The target is SdhE from Alphaproteobacteria, an assembly factor that helps attach FAD to succinate dehydrogenase. The site is a largely helical surface with adjoining loops, where hydrophobic side chains lie among charged ones.

Target sequence: MAEPAHLSPRLARAKFRAWHRGTREADYMFGCYFDTFHTAWDEAALAWFEALLEEEDVDVLAWALGTAEPPVRLQGGQMDALRKFDYVSI

Starting nanobody sequence: QVQLVESGGGVVQPGRSLRLSCAASGFTFKPLYSGWYRQAPGKQRELVASISLLSGDTNYADSVKGRFTISRDNSKNTMYLQMNSLKPEDTAVYYCAKTFLFAGSYYETYWGQGTQVTVSS

Predicted complex (target, then binder):
Amino acid sequence: MAEPAHLSPRLARAKFRAWHRGTREADYMFGCYFDTFHTAWDEAALAWFEALLEEEDVDVLAWALGTAEPPVRLQGGQMDALRKFDYVSI
Amino acid sequence: QVQLVESGGGVVQPGRSLRLSCAASGFTFKPLYSGWYRQAPGKQRELVASISLLSGDTNYADSVKGRFTISRDNSKNTMYLQMNSLKPEDTAVYYCAKTFLFAGSYYETYWGQGTQVTVSS
Repeated sequence: MAEPAHLSPRLARAKFRAWHRGTREADYMFGCYFDTFHTAWDEAALAWFEALLEEEDVDVLAWALGTAEPPVRLQGGQMDALRKFDYVSI
Repeated sequence: QVQLVESGGGVVQPGRSLRLSCAASGFTFKPLYSGWYRQAPGKQRELVASISLLSGDTNYADSVKGRFTISRDNSKNTMYLQMNSLKPEDTAVYYCAKTFLFAGSYYETYWGQGTQVTVSS
């Protein structure tokens, strides 16, 4: 699979924010999710991810791990994909 | 309700091996961490080994490094502790534990009832 040569400034910022959450758990969830899916994102998908990055990491972890319900505005197919954790290759 | 059941404990001679199992049930949500702890008589409970769901990182007490291995089989919802080269100082009740993150930054650890491991000649 070819690597993208460059990310748009908006995508580059999202990537940086995803990988710099401050804990390994959050870095791996946000960062691996971004790296796995961003090339297929339309505008709505990127906006959803950016909204997710604004939330508290412990809240997003709880939603993804299934111990709390996400707010309705963040529910949907992308949240379902976040909950699979198949993008975290370990 | 979360239930954790340990098995595989027993009495063994020094230098022998045991494999502990932890079967988990009663939940559909995922733990953040899973691990094994032990408590010897008159001592505080100590971490033996842990594994992170998200990073896969393992952590071992210095006293067991190179001898014990934590592993998991997610298809069976079972966690294991392989204990090789057992020593009398490994004698303890061994507990499996799972730590969950709930809403409001609330962490909760669930424990099994424990399985006795006794290493004596």

All structures and effects on binding are model predictions, untested by any assay. Residues are numbered sequentially along each chain, not by an antibody scheme.

In the starting nanobody, CDR1 lies against target Leu65, Gly66 and Thr67 and also reaches Glu25. CDR2 meets target Arg24, Glu25 and Phe85, while CDR3 rests on target Leu61 and Thr67. Each design is made from, and compared with, the best so far, called the incumbent.

## Design 1: positions 30 and 54

K30D/L54V scores far below the starting nanobody. Lys30 had packed against target Leu65 and Phe85, with a backbone hydrogen bond to Leu65, and Leu54 against target Glu25 and Phe85. Shorter side chains may cover this hydrophobic patch poorly, but the variant cannot be placed reliably, and neither mutation is isolated.

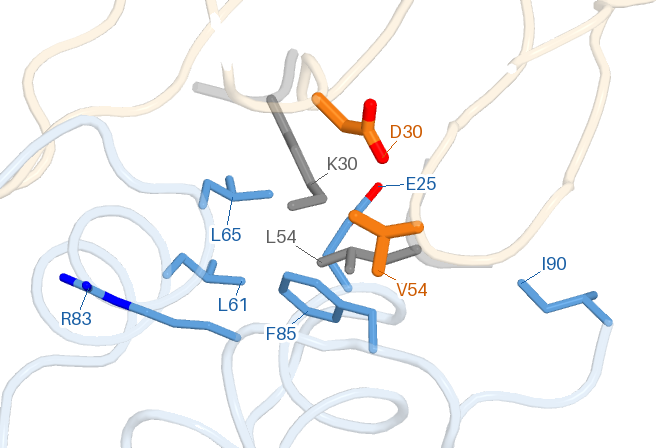
K30D/L54V laid onto the earlier pose near target Glu25, Leu65 and Phe85, with old side chains gray, new ones orange and target residues blue. In every panel, a dashed line is a polar contact in that particular model; the text counts only contacts that most of the models share.

## Design 2: positions 33 and 52

Y33V/S52G is disfavored by the calculation. Tyr33 had formed a hydrogen bond to target Glu25, which Ser52 only grazed. Removing two hydroxyls near a carboxylate is a plausible cost, although the new pose is too uncertain to confirm it.

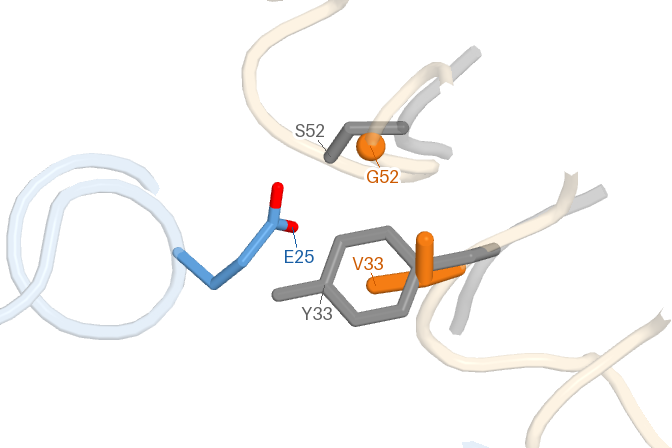
Y33V/S52G beside target Glu25.

## Design 3: position 29

F29Y outperforms the start in silico and becomes the incumbent. Tyrosine lies on target Gly66 and Thr67 as phenylalanine did, while elsewhere binder Ser52 gains a hydrogen bond to target Glu25. A more polar ring may suit this loop, but the local contacts do not explain the gain.

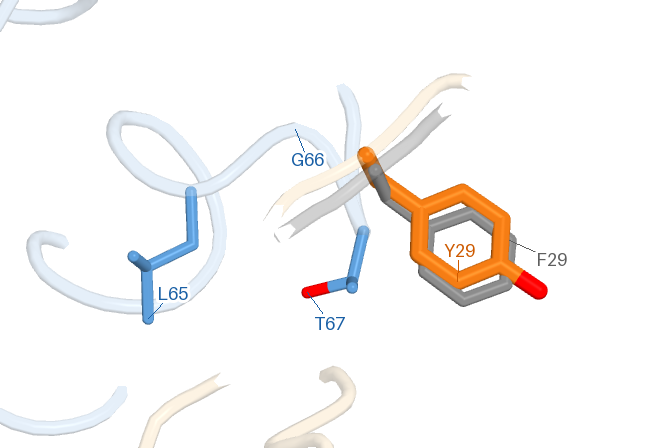
F29Y beside target Leu65, Gly66 and Thr67.

## Design 4: positions 55 and 105

S55T/S105G scores above the incumbent, and both mutations are kept. Ser55 had rested on target Tyr28 alone, whereas threonine, with its extra methyl, also reaches Arg24 and Glu25. Binder position 105 still only brushes target Val58, but its neighbor Gly104 gains a backbone hydrogen bond to target Asp59. Fuller packing, a more flexible CDR3 or both could be responsible.

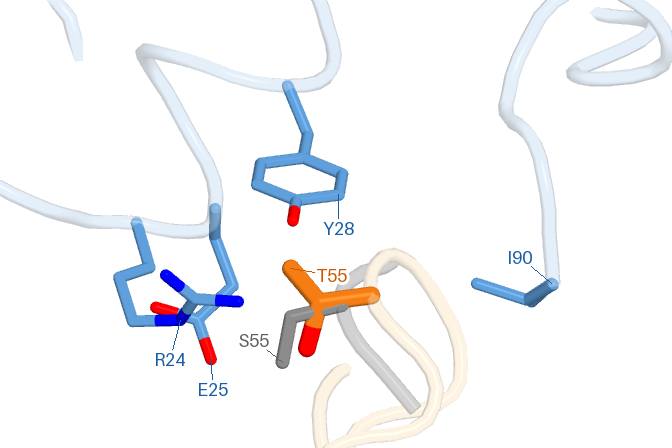
S55T among target Arg24, Glu25, Tyr28 and Ile90.

## Design 5: positions 29 and 55

Y29F/T55F is strongly disfavored by the calculation. The first mutation reverses an earlier gain, with the same loop contacts. Phe55 adds target Val88 and Ile90 to threonine's partners, but binder Lys30 loses target Phe85, and binder Leu32 loses target Glu25 and Leu65. The bulky ring may win its contacts by shifting CDR1.

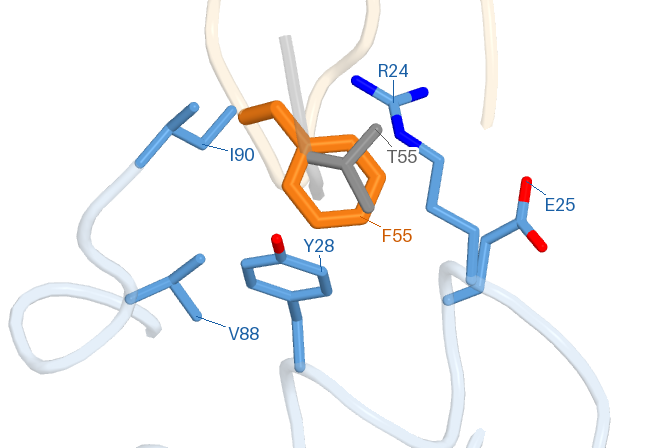
T55F among target Arg24, Glu25, Tyr28, Val88 and Ile90.

## Design 6: positions 31 and 103

P31E/A103V underperforms by a wide margin in silico. Both positions remain peripheral, 31 near target Leu65 and 103 near target Asp59, Ala62, Ala68 and now Trp63. Target Glu25 loses its packing with binder Leu32 and its hydrogen bond with binder Ser52. Losing proline's rigidity or alanine's compactness may alter the loops' shapes.

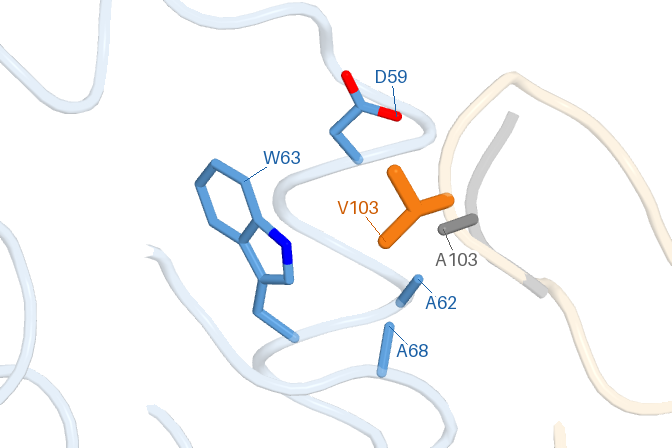
A103V near target Asp59, Ala62, Trp63 and Ala68.

## Design 7: positions 32 and 102

L32R/F102Y scores far below the incumbent. Arg32 keeps leucine's contacts and adds a salt bridge to target Glu25, but binder Tyr33 loses both its hydrogen bond and its packing there. Tyr102 stays on target Thr67. Arginine may be displacing an existing partner of the carboxylate, though a cost from F102Y cannot be excluded.

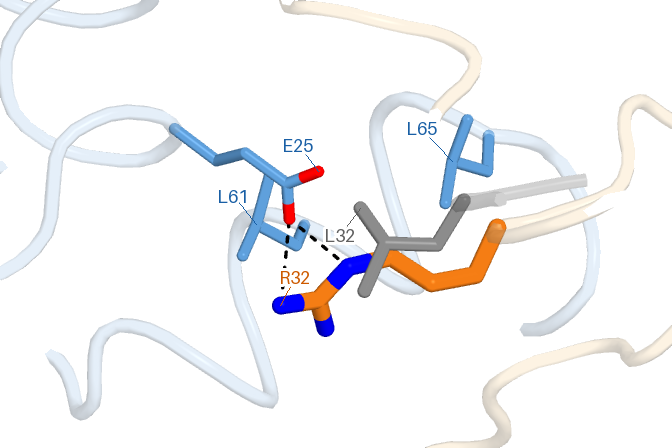
L32R beside target Glu25, Leu61 and Leu65.

## Design 8: position 55

T55G is heavily disfavored by the calculation. Threonine's packing against target Arg24, Glu25 and Tyr28 gives way to glancing contact with Tyr28 and Val88, and binder Lys30 no longer packs against target Leu65. This single mutation shows that Thr55 matters to predicted binding, probably by filling space and perhaps by steadying CDR2.

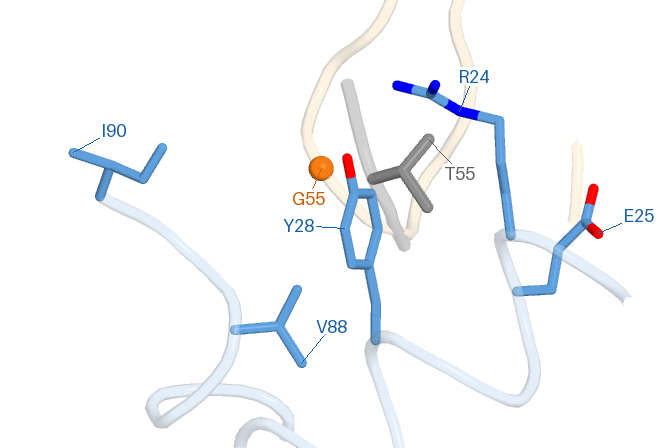
T55G near target Arg24, Glu25, Tyr28, Val88 and Ile90.

## Design 9: position 30

K30R scores about level with the incumbent, which is retained. Arginine preserves the backbone hydrogen bond to target Leu65 and the packing against Leu65 and Phe85, and adds a hydrogen bond to the backbone of target Arg83. The extra bond brings no evident benefit, perhaps because it merely replaces bonds to water.

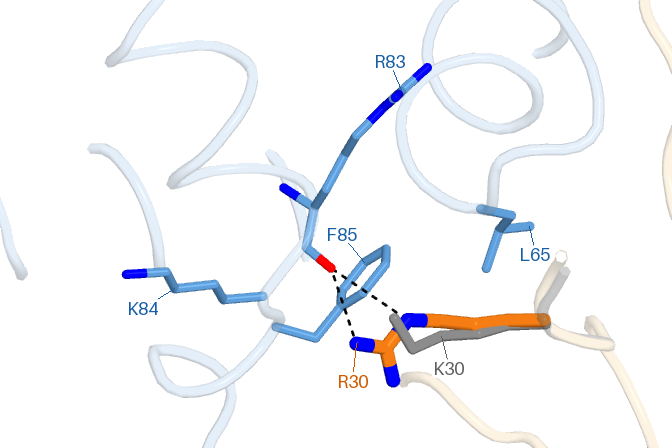
K30R beside target Leu65, Arg83, Lys84 and Phe85.

## Design 10: positions 55 and 107

T55F/Y107I underperforms in silico. Phe55 again extends to target Val88 and Ile90, while binder Lys30 loses target Phe85 and binder Leu32 and Tyr33 stop packing against target Glu25. Position 107 has no stable contact in either form. The recurring CDR1 losses suggest that phenylalanine is too large at 55, although it is not tested alone.

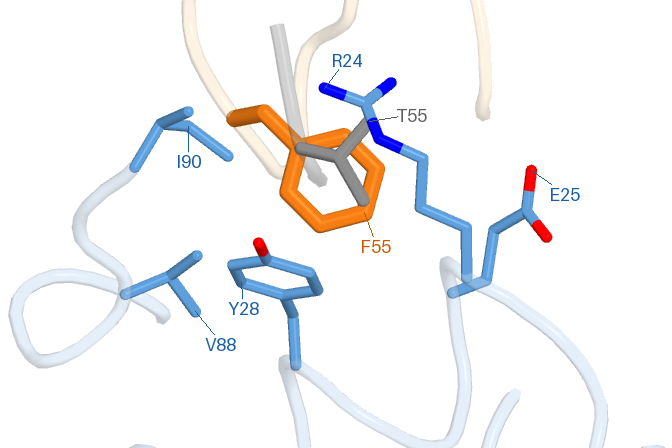
T55F with target Arg24, Glu25, Tyr28, Val88 and Ile90.

## Design 11: positions 31 and 53

P31I/L53W scores far below the incumbent. Ile31, like proline, only skims target Leu65, and Trp53 gives up leucine's faint contact with target Ile90 without finding a lasting partner. Binder Leu32 also loses target Glu25. CDR1 may need its proline, or tryptophan may be too large to seat.

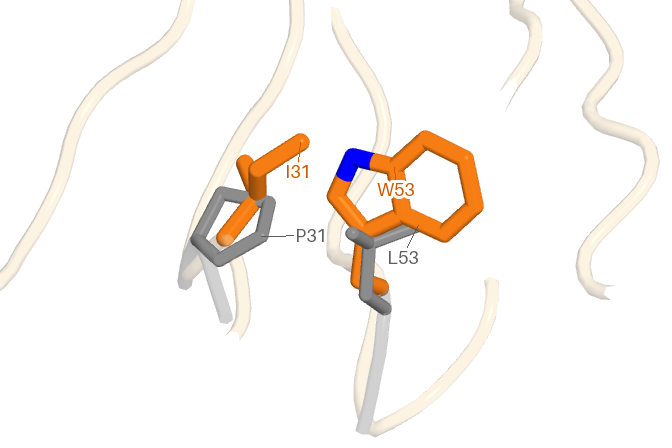
P31I/L53W, with no target residue near enough to be drawn.

## Design 12: position 29

Y29N is disfavored by the calculation. Asparagine still lies against target Gly66 and Thr67, so a change of partners is not the explanation. A broad aromatic ring probably covers the exposed backbone at this glycine better than a small amide does.

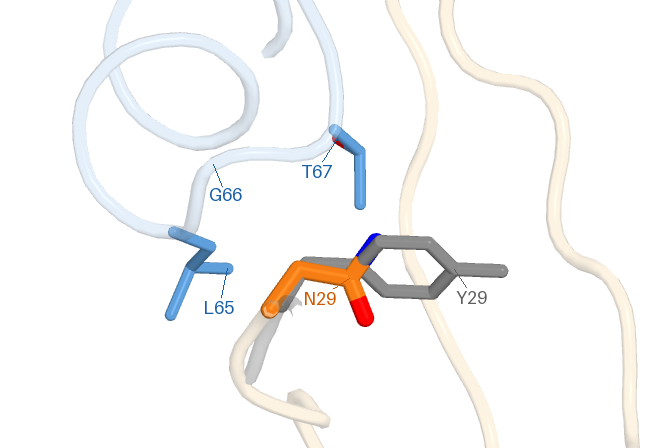
Y29N beside target Leu65, Gly66 and Thr67.

## Design 13: positions 33 and 102

Y33V/F102T underperforms severely in silico. Val33 loses tyrosine's hydrogen bond and packing with target Glu25, and Thr102 only grazes target Ala62 and Thr67. Binder Ser52 and Thr55 also lose their respective bond and packing with that glutamate, and the bond from binder Gly104 to target Asp59 disappears. Removing both rings appears to loosen all three loops.

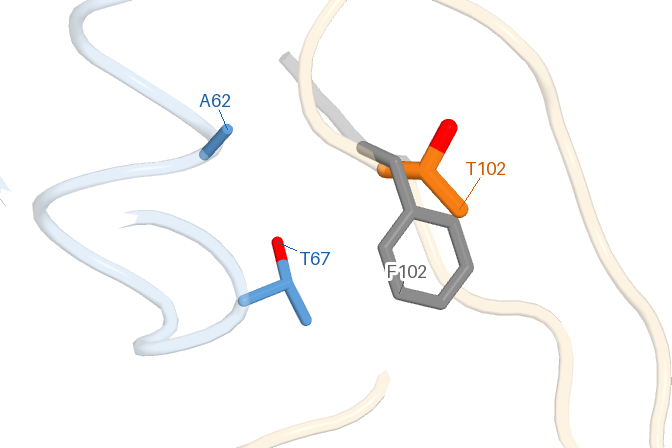
F102T near target Ala62 and Thr67.

## Design 14: positions 102 and 105

F102I/G105A is strongly disfavored by the calculation. Ile102 still meets target Thr67, while Ala105 loses glycine's slight contact with target Val58. Binder Gly104 again loses its bond to target Asp59, and binder Tyr33 its packing against target Glu25. That backbone bond may depend on glycine at 105, a ring at 102 or both.

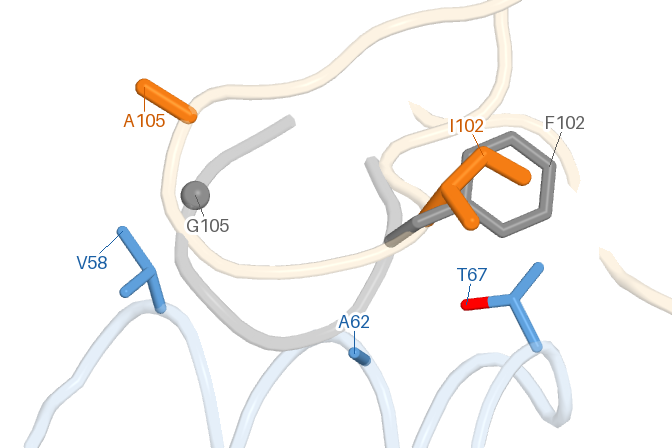
F102I/G105A near target Val58, Ala62 and Thr67.

## Design 15: positions 30 and 56

K30I/G56V scores far below the incumbent. Ile30 keeps lysine's contacts with target Leu65 and Phe85, and Val56 packs against target Ile90, which glycine hardly reached. Binder Thr55, however, loses target Glu25. These changes scarcely explain so large a drop, which may reflect the lost positive charge or strain in the CDR2 turn.

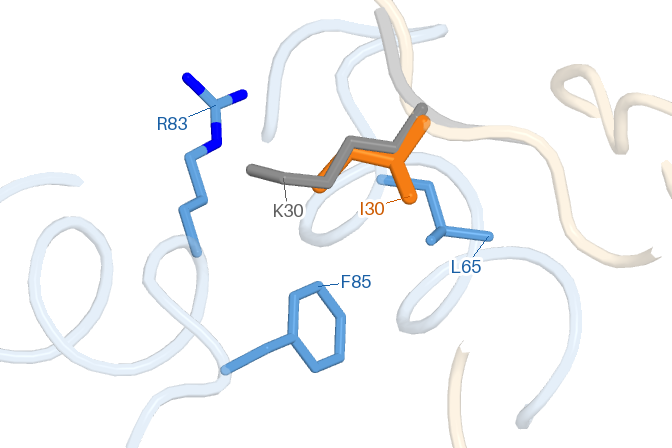
K30I beside target Leu65, Arg83 and Phe85.

## Design 16: positions 53 and 107

L53F/Y107E outperforms the incumbent in silico and replaces it. Where leucine only brushed target Ile90, Phe53 packs against target Leu65 and Phe85, and binder Thr55 picks up Ile90. In exchange, binder Leu32 and Tyr33 stop packing against target Glu25, and Leu32 also leaves target Leu65. Better coverage of the hydrophobic patch is a plausible cause, but Glu107 may contribute, though like tyrosine it makes no stable contact.

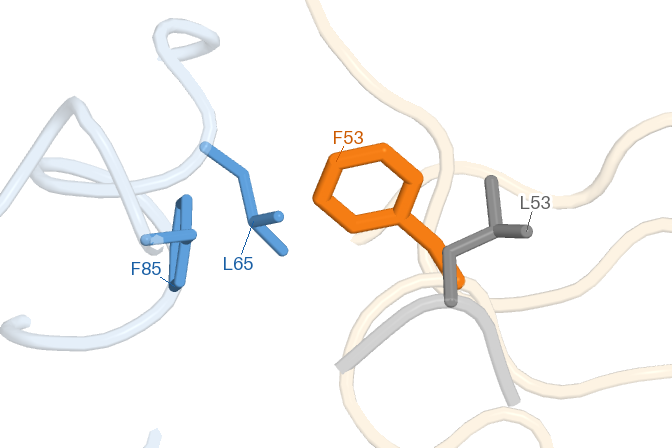
L53F beside target Leu65 and Phe85.

## What the predictions favor

Design 16 is the overall best, carrying F29Y/L53F/S55T/S105G/Y107E. It scores far above the start, and its interface is predicted with confidence.

Final sequence: QVQLVESGGGVVQPGRSLRLSCAASGFTYKPLYSGWYRQAPGKQRELVASISFLTGDTNYADSVKGRFTISRDNSKNTMYLQMNSLKPEDTAVYYCAKTFLFAGGYEETYWGQGTQVTVSS

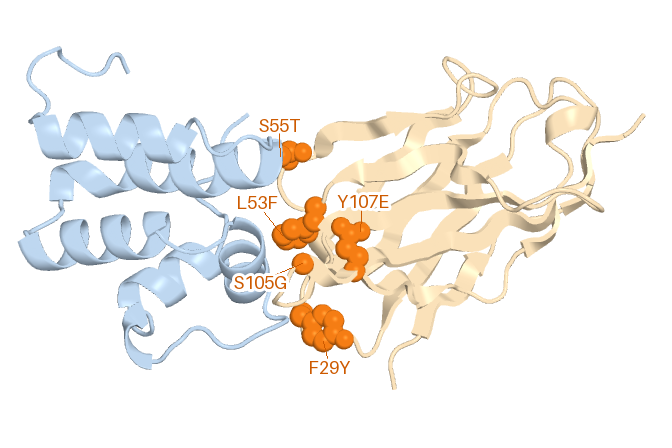
The final complex, with the target pale blue, the binder pale orange and side chains that differ from the start as orange spheres.

The predictions favor aromatic rings against the target's Gly66–Thr67 loop, supplied by binder Tyr29 and Phe102. The hydrophobic patch at target Leu65 and Phe85 is covered by binder Phe53, Leu54 and Lys30, where arginine scores similarly to lysine. Around target Arg24 and Glu25, the favored arrangement is a hydroxyl from binder Ser52, compact packing from Thr55 and a salt bridge from Asp57. In CDR3, Leu101 packs against target Val58 and Leu61, while the backbones of binder Leu101 and Gly104 bond to target Thr67 and Asp59, respectively, perhaps helped by glycine at 105.

Single mutations argue against glycine at binder position 55 and asparagine at 29. Paired mutations argue, less decisively, against phenylalanine at 55, tryptophan at 53, arginine at 32 and replacing binder Pro31, Tyr33, Gly56 or Phe102. An added contact does not by itself improve predicted binding at this site, and it must be weighed against what the neighboring loops give up.